The target is the eukaryotic Sm protein F.

Target sequence: MDTVSDINPRPFLEEITRKQIIVRLKWGWELRGVLKSSDQYMNLHMLNTEEYVDGKSRGILGEVLVRCNNVLYIRQCPDEK

Starting nanobody (VHH), numbered sequentially along the chain: DVQLVESGGGLVHPGGSLRLSCAASGRTDSIILMGWFRQAPGKDREFVAAILLRSGTTYYADSVQGRFTISRDNDKNSVYLQMNSLKPEDTAVYYCAAVEGFSLNNWATRFIYWGRGTQVTVSS

Predicted structure:
């Protein structure tokens, strides 16, 4: 897999703000919800957040602050209304 | 999955111009970034340009800054690479690539989807 390092991630965060996202935590859990905002340290403020472990929902967490040091990977979730 | 199809490659004289196209199909609504890489014979694949599809923010390798322009048409799920002032060293196979996610650590963006490539040859 080819990569591009040194691309500033802040424009990526702006790209997905107000979108449904999936955040994979370093220990393997996933949080799925809407990214409301991020702060200057890239901590994530998420709404309507649901916790997934091993592909199965473990419940609704609601409004969550996710510390950036716990984040492994972020991707946009397709809209499925 | 996402499929990427490049077009627009060919043979051109030095100083000429060429426009590459890349059309995405499949599950395209999860893609956040598309871009171009190139690989010349005997060399490693190198980054050329990329664009964030929602905002239109662009990134360029130093070697092409000011000569190449990347753009997108979200209605067609397509990106374009306008290559001006072409040089023999731009000769390569050009690959379209796409990304649906990113890591906050190491500031690395890993391209996951790749096209088959289109040949660009700049020669007298």
């Amino acid at each position: 897999m080819d990569t591009v390092s040194d691309i500033n991630p802040r424009p990526f965060l702006e790209e997905i703000t107000r979108k449904q996202i999936i955040v994979r935590l370093k220990w393997g859990w996933e949080l799925r919800g809407v990214l409301k905002s991020s702060d200057q340290y890239m901590n994530l403020h998420m709404l309507n957040t649901e916790e997934y472990v091993d592909g199965k929902s473990r419940g609704i967490l609601g409004e969550v602050l996710v510390r950036c040091n716990n984040v492994l990977y972020i991707r946009q979730c397709p809209d499925e209304k | 999955d996402v499929q990427l199809v490049e077009s627009g490659g060919g043979l051109v004289h030095p100083g000429g111009s060429l426009r590459l196209s890349c059309a995405a199909s499949g599950r395209t609504d999860s893609i956040i970034l598309m871009g171009w890489f190139r690989q010349a014979p005997g060399k490693d694949r190198e980054f050329v340009a990329a664009i964030l599809l929602r905002s239109g923010t662009t990134y360029y390798a130093d070697s092409v800054q000011g000569r190449f322009t990347i753009s997108r048409d979200n209605d067609k799920n397509s990106v374009y690479l306008q290559m001006n002032s072409l040089k023999p060293e731009d000769t390569a196979v050009y690959y379209c690539a796409a990304v649906e996610g990113f890591s906050l650590n190491n500031w690395a963006t890993r391209f996951i989807y790749w096209g088959r490539g289109t040949q660009v040859t700049v020669s007298s």

All structures and effects on binding described here are computational predictions, not measurements.

## Mutant 1

The binder receives Leu53→Lys in CDR2 and Phe111→Leu in CDR3. The Leu53 backbone hydrogen-bonds to target Glu15, and Phe111 rests against target Val4. The mutant is inferior by the score, and the starting design stays. It cannot be placed reliably on the target, so contacts do not show which replacement is responsible.

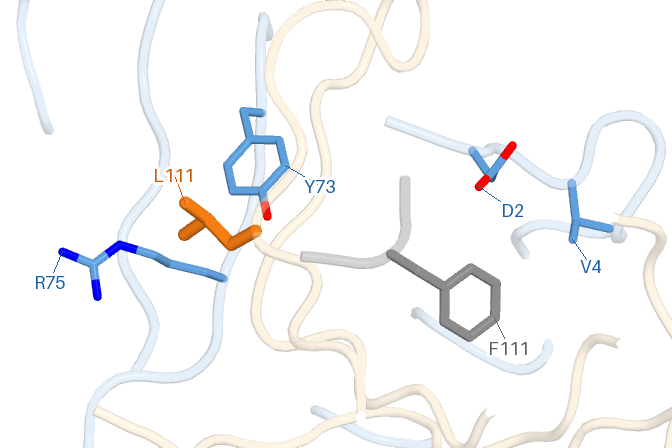
Phe111→Leu, overlaid on the earlier pose near target Asp2, Val4, Tyr73 and Arg75, with the old side chain gray, the new one orange and target residues blue. Only one of the repeated predictions is pictured each time, with dashes for its possible hydrogen bonds; the text follows the consensus of the predictions, so the two can differ.

## Mutant 2

Leu52→Val, Leu53→Ile and Tyr59→Ile all fall in CDR2. Leu52 lies against target Pro11, Phe12 and Glu15, the Leu53 backbone bonds to Glu15, and Tyr59 meets target Ile7. Computed binding goes down sharply, and none is kept. The pose is uncertain, but the shorter side chains at 52 and 59 may fail to reach their partners.

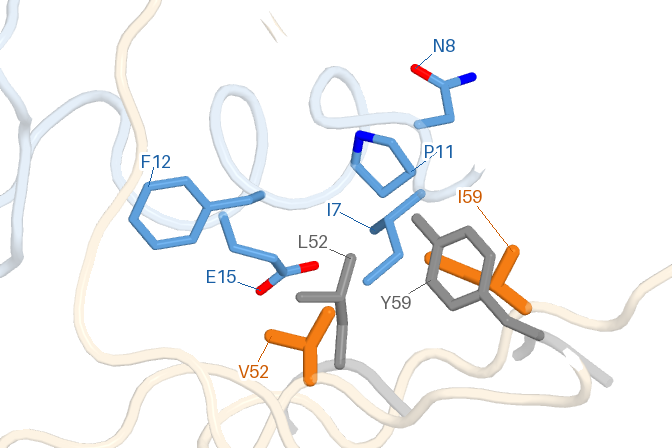
Leu52→Val and Tyr59→Ile, with target Ile7, Pro11, Phe12 and Glu15.

## Mutant 3

This mutant combines Tyr59→Arg, Gly101→Tyr and Thr109→Val. Tyr59 touches target Ile7, while in CDR3 the Gly101 backbone hydrogen-bonds to target Tyr73 and Thr109 contacts target Phe12. The calculation strongly disfavors the set, which is dropped. No dependable pose emerges. A charge beside Ile7 or a ring in place of glycine could each be costly.

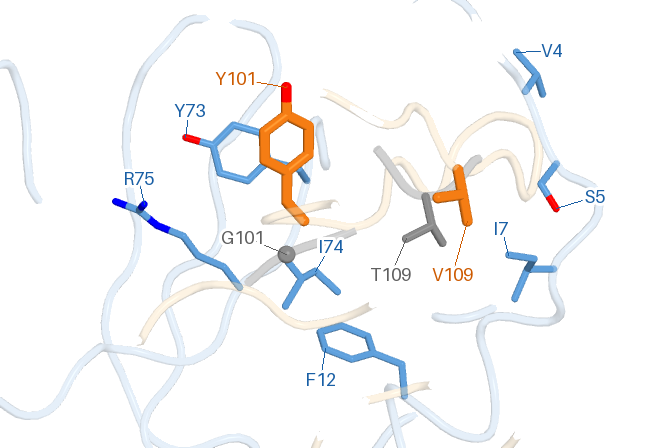
Thr109→Val and Gly101→Tyr, with target Phe12, Tyr73, Ile74 and Arg75.

## Mutant 4

Trp107→Pro and Ala108→Leu alter neighbors in CDR3. Trp107 contacts target Pro9 and Met42, whereas Ala108 has no consistent partner. The pair is expected to enhance affinity, and the mutant becomes the best design so far.

Pro107 sits against target Ile7, Pro9 and Phe12, and Leu108 reaches Ile7 and Phe12. Binder Tyr59 also gains Phe12, although Thr109 loses it and Ser103 loses its hydrogen bond to the target Leu72 backbone. Fuller coverage of this nonpolar patch probably outweighs the losses.

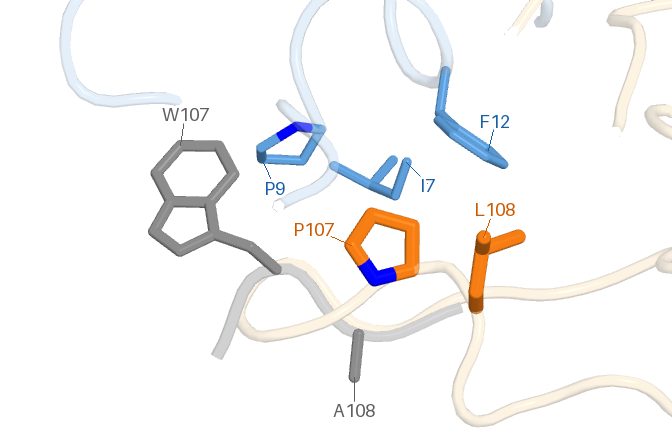
Trp107→Pro and Ala108→Leu, with the old binder overlaid on the new pose beside target Ile7, Pro9 and Phe12.

## Mutant 5

Leu52→Arg replaces the CDR2 side chain lying against target Pro11, Phe12 and Glu15. The result is far inferior by the score, so leucine stays. Its placement is unresolved. Although arginine could in principle pair with Glu15, a long, charged side chain probably fits poorly against the proline and phenylalanine rings.

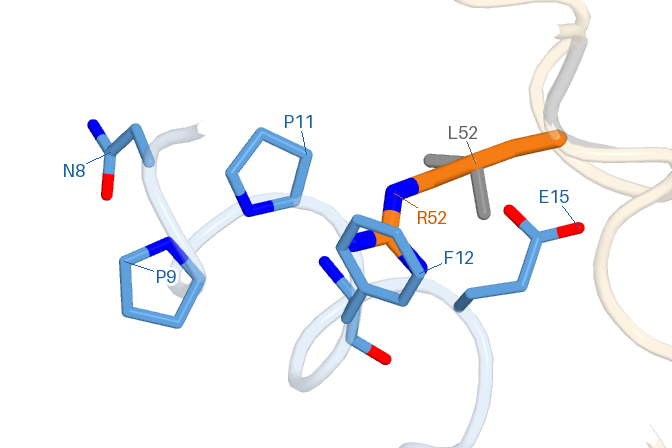
Leu52→Arg, overlaid on the earlier pose near target Pro11, Phe12 and Glu15.

## Mutant 6

The replacements are Arg54→Tyr, Leu104→Ser and Leu108→Met. Arg54 in CDR2 hydrogen-bonds to target Glu15 and Thr17 and lies against the like-charged Lys19. Leu104 nestles among target Leu13, Met42, Cys68, Val71 and Ile74, and Leu108 covers Ile7 and Phe12. Computed binding drops steeply, and the set is discarded. The pose is unreliable, but a small, polar serine would plausibly leave the hydrophobic pocket unfilled.

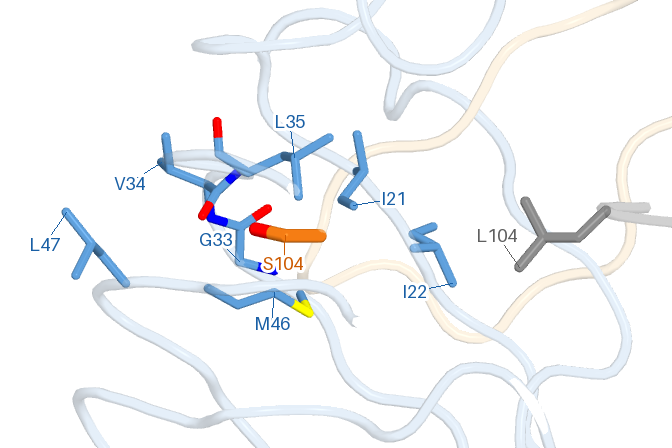
Leu104→Ser, overlaid on the earlier pose, with target Ile21, Ile22, Val34, Leu35, Met46 and Leu47.

## Mutant 7

Tyr59→Arg is paired with Glu100→His. Tyr59 now touches target Ile7 and Phe12, and Glu100 in CDR3 forms a backbone-to-backbone hydrogen bond with target Gln76. The combination is expected to reduce affinity greatly and is not retained. No trustworthy pose is available. Arg59 also appears in mutant 3, which suggests a poor match to this nonpolar surface, though neither mutant isolates it.

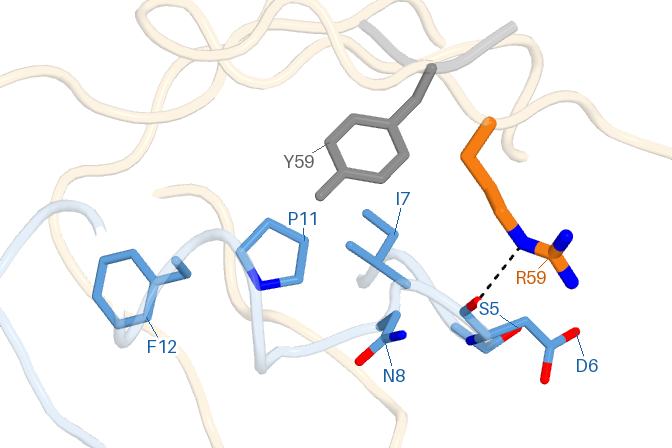
Tyr59→Arg, with target Ile7, Asn8, Pro11 and Phe12.

## Mutant 8

Asp29→Ser changes a CDR1 residue that hydrogen-bonds to target Gln76 and to the backbone of target Asp79, close to that residue's negative charge. The calculation favors the replacement, and it is carried forward. Ser29 keeps both hydrogen bonds, so the gain most likely comes from removing repulsion between the aspartates.

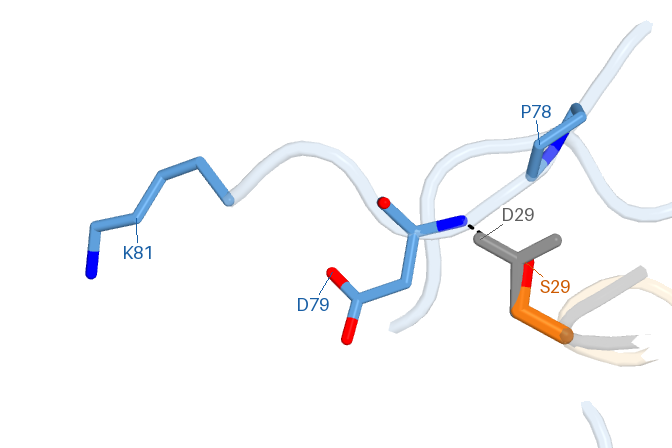
Asp29→Ser, with target Pro78, Asp79 and Lys81.

## Mutant 9

Gly101→Ala adds a methyl group where CDR3 only grazes target Ile74 and Arg75. Computed binding goes down markedly, and glycine is retained. The mutant finds no well-defined position. Binder residues 100 and 102 both bond to the backbone of the target strand, so the residue between them may have little room for a side chain.

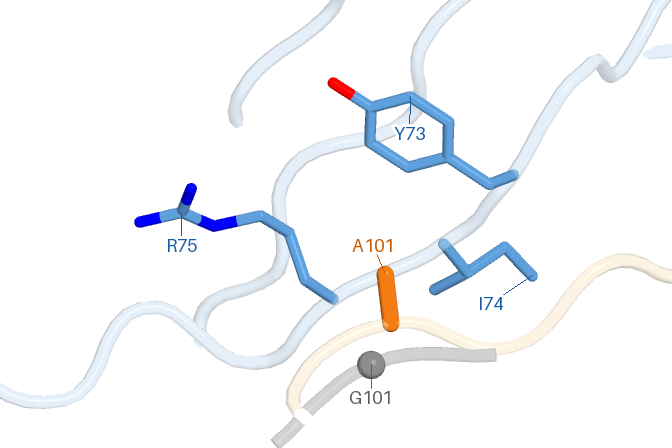
Gly101→Ala, with target Tyr73, Ile74 and Arg75.

## Mutant 10

Glu100→Thr removes the charge from the residue whose backbone pairs with target Gln76. The score is essentially unchanged, and the replacement is not adopted here.

Thr100 preserves the backbone bond. Binder Ile32 gains target Phe12, Phe47 gains Thr3, and Ser103 regains its bond to Leu72. Meanwhile, Tyr59 loses target Phe12, and Pro107 loses Ile7 and Pro9. These shifts may cancel, and the glutamate side chain appears dispensable.

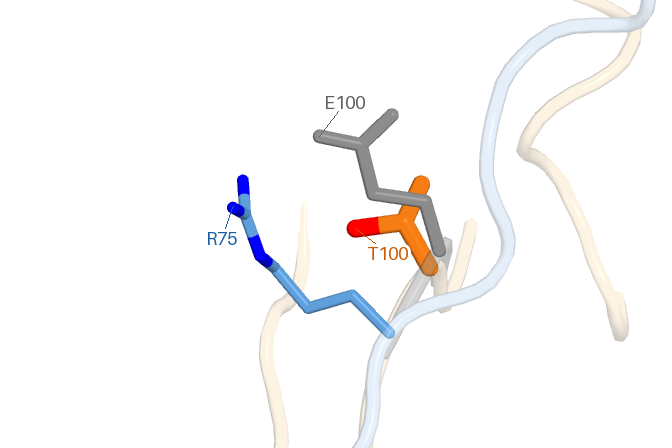
Glu100→Thr, with target Arg75.

## Mutant 11

Gly101→Ala is combined with Asn105→Asp in CDR3. Gly101 lightly brushes target Ile74 and Arg75, and Asn105 makes no lasting contact. This mutant is heavily disfavored by the calculation and is set aside.

Asp105 forms a salt bridge with target Lys26, and Ala101 presses against Arg75. However, binder Glu100 and Ile32 both lose target Gln76, and Tyr59 loses Phe12. The methyl group probably disturbs backbone pairing, and the salt bridge does not make up for it.

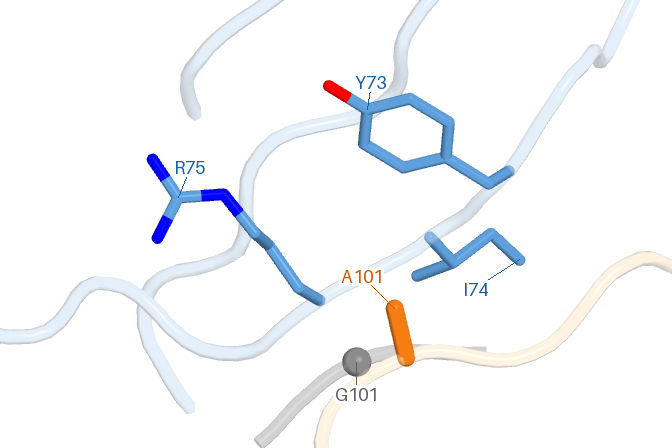
Gly101→Ala, with target Tyr73, Ile74 and Arg75.

## Mutant 12

Pro107→Trp restores the original residue while keeping Leu108. Pro107 contacts target Ile7, Pro9 and Phe12. The reversion is expected to reduce affinity, so proline stays.

Trp107 touches target Val4, Pro9 and Phe12 but not Ile7, and binder Leu104 loses target Leu13. With Leu108 present, proline therefore makes its own contribution, perhaps because its compact, rigid ring helps seat the loop.

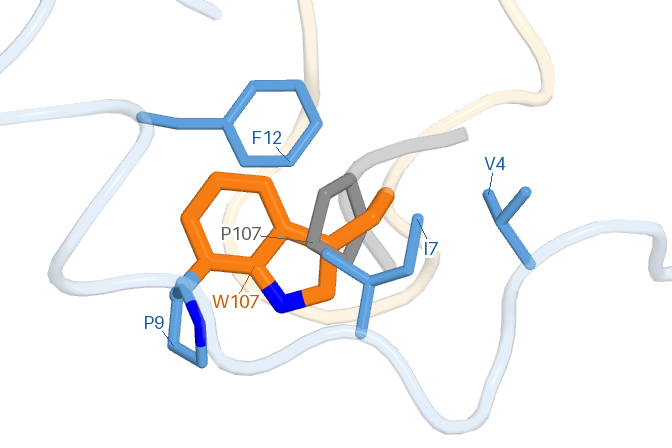
Pro107→Trp, with target Val4, Ile7, Pro9 and Phe12.

## Mutant 13

Ser30→Gly, Thr57→Ile and Glu100→Thr span the three CDRs. Ser30 rests on target Pro78, Thr57 skims target Pro11, and the Glu100 backbone pairs with target Gln76. The mutant is superior by the score, and all three replacements enter the best design so far.

Gly30 makes a backbone hydrogen bond to Gln76, Ile57 still only skims Pro11, and Thr100 maintains the pairing. Glycine's flexibility may permit the new bond. Thr100 alone makes little difference in mutant 10, but the individual contributions here cannot be separated.

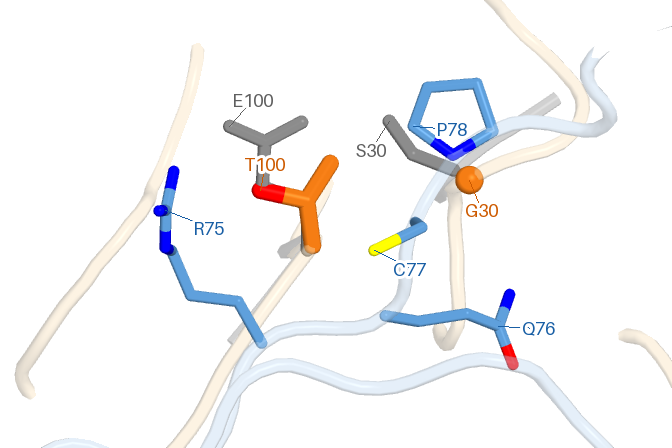
Ser30→Gly and Glu100→Thr, with target Arg75, Gln76, Cys77 and Pro78.

## Mutant 14

Gly101→Ala is now made next to Thr100, with the glycine still in slight contact with target Ile74 and Arg75. A large fall in computed binding follows, and Gly101 remains.

Ala101 leans on Arg75, while binder Thr100 loses its backbone bond to target Gln76, Ile32 loses Gln76, and Pro107 loses Ile7. As a lone replacement, it supports the inference that even a methyl group pushes the loop off the strand.

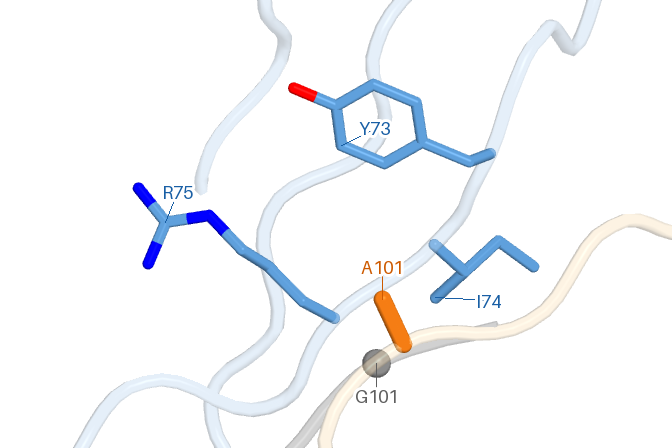
Gly101→Ala, with target Tyr73, Ile74 and Arg75.

## Mutant 15

Ile31→Val shortens a CDR1 residue in marginal contact with target Gln76. The calculation shows no real preference, and Ile31 is kept. Valine makes the same faint contact, suggesting that the extra carbon contributes little.

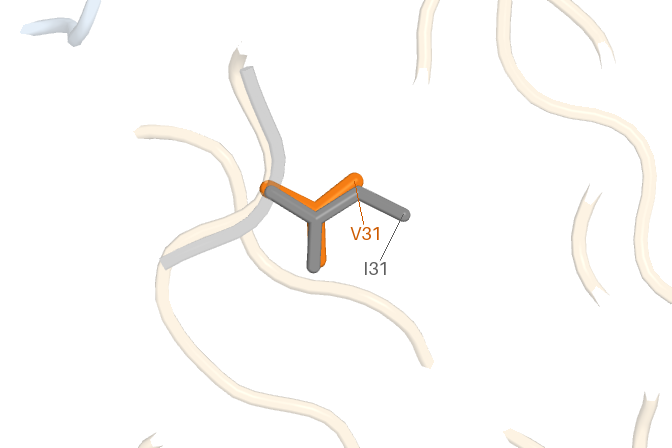
Ile31→Val, with no target residue close enough to be drawn.

## Mutant 16

Gly101→Ala accompanies Leu104→Tyr. Gly101 grazes target Ile74 and Arg75, and Leu104 fills the pocket of target Leu13, Met42, Cys68, Val71 and Ile74. The mutant ranks far below the best design so far by the score, and neither replacement is kept.

Tyr104 hydrogen-bonds to the backbones of target Met42 and Leu72 and keeps the pocket contacts except Leu13. Binder Phe102 gains target Pro9, but Thr100 loses its bond to Gln76, Arg27 loses Pro78, and Pro107 loses Ile7. Ala101 could account for the decline by itself, so the effect of tyrosine remains unclear.

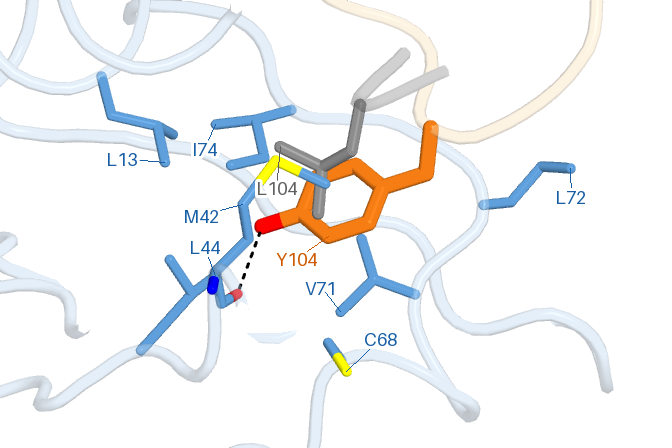
Leu104→Tyr, with target Leu13, Met42, Cys68, Val71, Leu72 and Ile74.

## Mutant 17

Leu33→Ala in CDR1 is paired with Val99→Met in CDR3. Leu33 touches target Phe12, whereas Val99 has no regular partner. Computed binding goes up, and both replacements are carried forward.

Met99 takes over the Phe12 contact, which Ala33 no longer makes, and binder Phe111 loses target Tyr73 and Arg75. Alanine may clear space for the flexible methionine to fit against the ring, though neither replacement is tested alone.

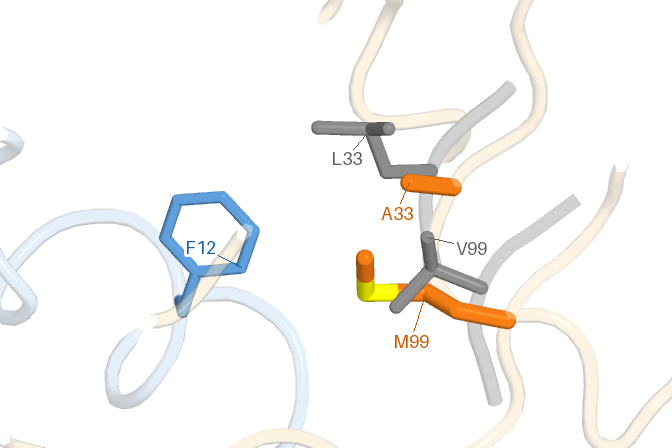
Leu33→Ala and Val99→Met, with target Phe12.

## Mutant 18

Met99→Arg, Gly101→Ala and Leu104→Phe all lie in CDR3. Met99 contacts target Phe12, Gly101 brushes Ile74 and Arg75, and Leu104 occupies the pocket between target Leu13 and Ile74. A severe reduction in affinity is expected, and the set is dropped. The pose is indeterminate. Ala101 is again a sufficient explanation, although charge beside Phe12 or added bulk in the pocket may contribute.

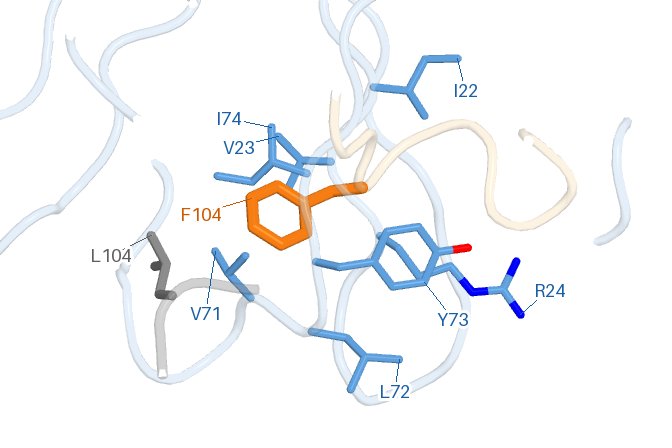
Leu104→Phe, overlaid on the earlier pose, with target Ile22, Arg24, Val71, Leu72 and Ile74.

## Final design

The best design overall is mutant 17, which carries Asp29→Ser, Ser30→Gly, Leu33→Ala, Thr57→Ile, Val99→Met, Glu100→Thr, Trp107→Pro and Ala108→Leu. It is far superior to the starting design by the score, and its interface is predicted with confidence.

Final sequence: DVQLVESGGGLVHPGGSLRLSCAASGRTSGIIAMGWFRQAPGKDREFVAAILLRSGITYYADSVQGRFTISRDNDKNSVYLQMNSLKPEDTAVYYCAAMTGFSLNNPLTRFIYWGRGTQVTVSS

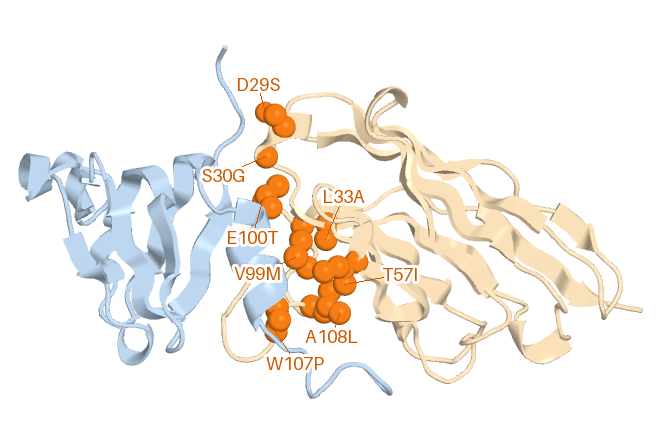
The whole final complex, with the target pale blue, the binder pale orange and side chains that differ from the start as orange spheres.

The predictions favor nonpolar coverage of target Phe12 and nearby Ile7, Pro9 and Pro11, supplied by binder Leu52, Ile57, Tyr59, Met99, Phe102, Pro107 and Leu108. Binder Leu104 extends this surface into the pocket around target Met42, Val71 and Ile74. No mutant altering it is favored, although each carries other replacements.

Along the target strand from Ile74 to Gln76, the predictions favor backbone pairing through binder residues 100 and 102, with glycine between them. Glutamate and threonine serve about equally at 100. In CDR1, small, uncharged Ser29 and Gly30 hydrogen-bond to target Gln76, and Ser29 also to Asp79. In CDR2, residues 53 to 55 hold target Glu15, largely through their backbones.

The clearest features to avoid are a side chain at binder position 101, arginine at 52, tryptophan at 107 alongside Leu108, and a negative charge at 29 facing target Asp79. Arginine at 59 or 99 is also suspect, but is seen only in combination with other replacements.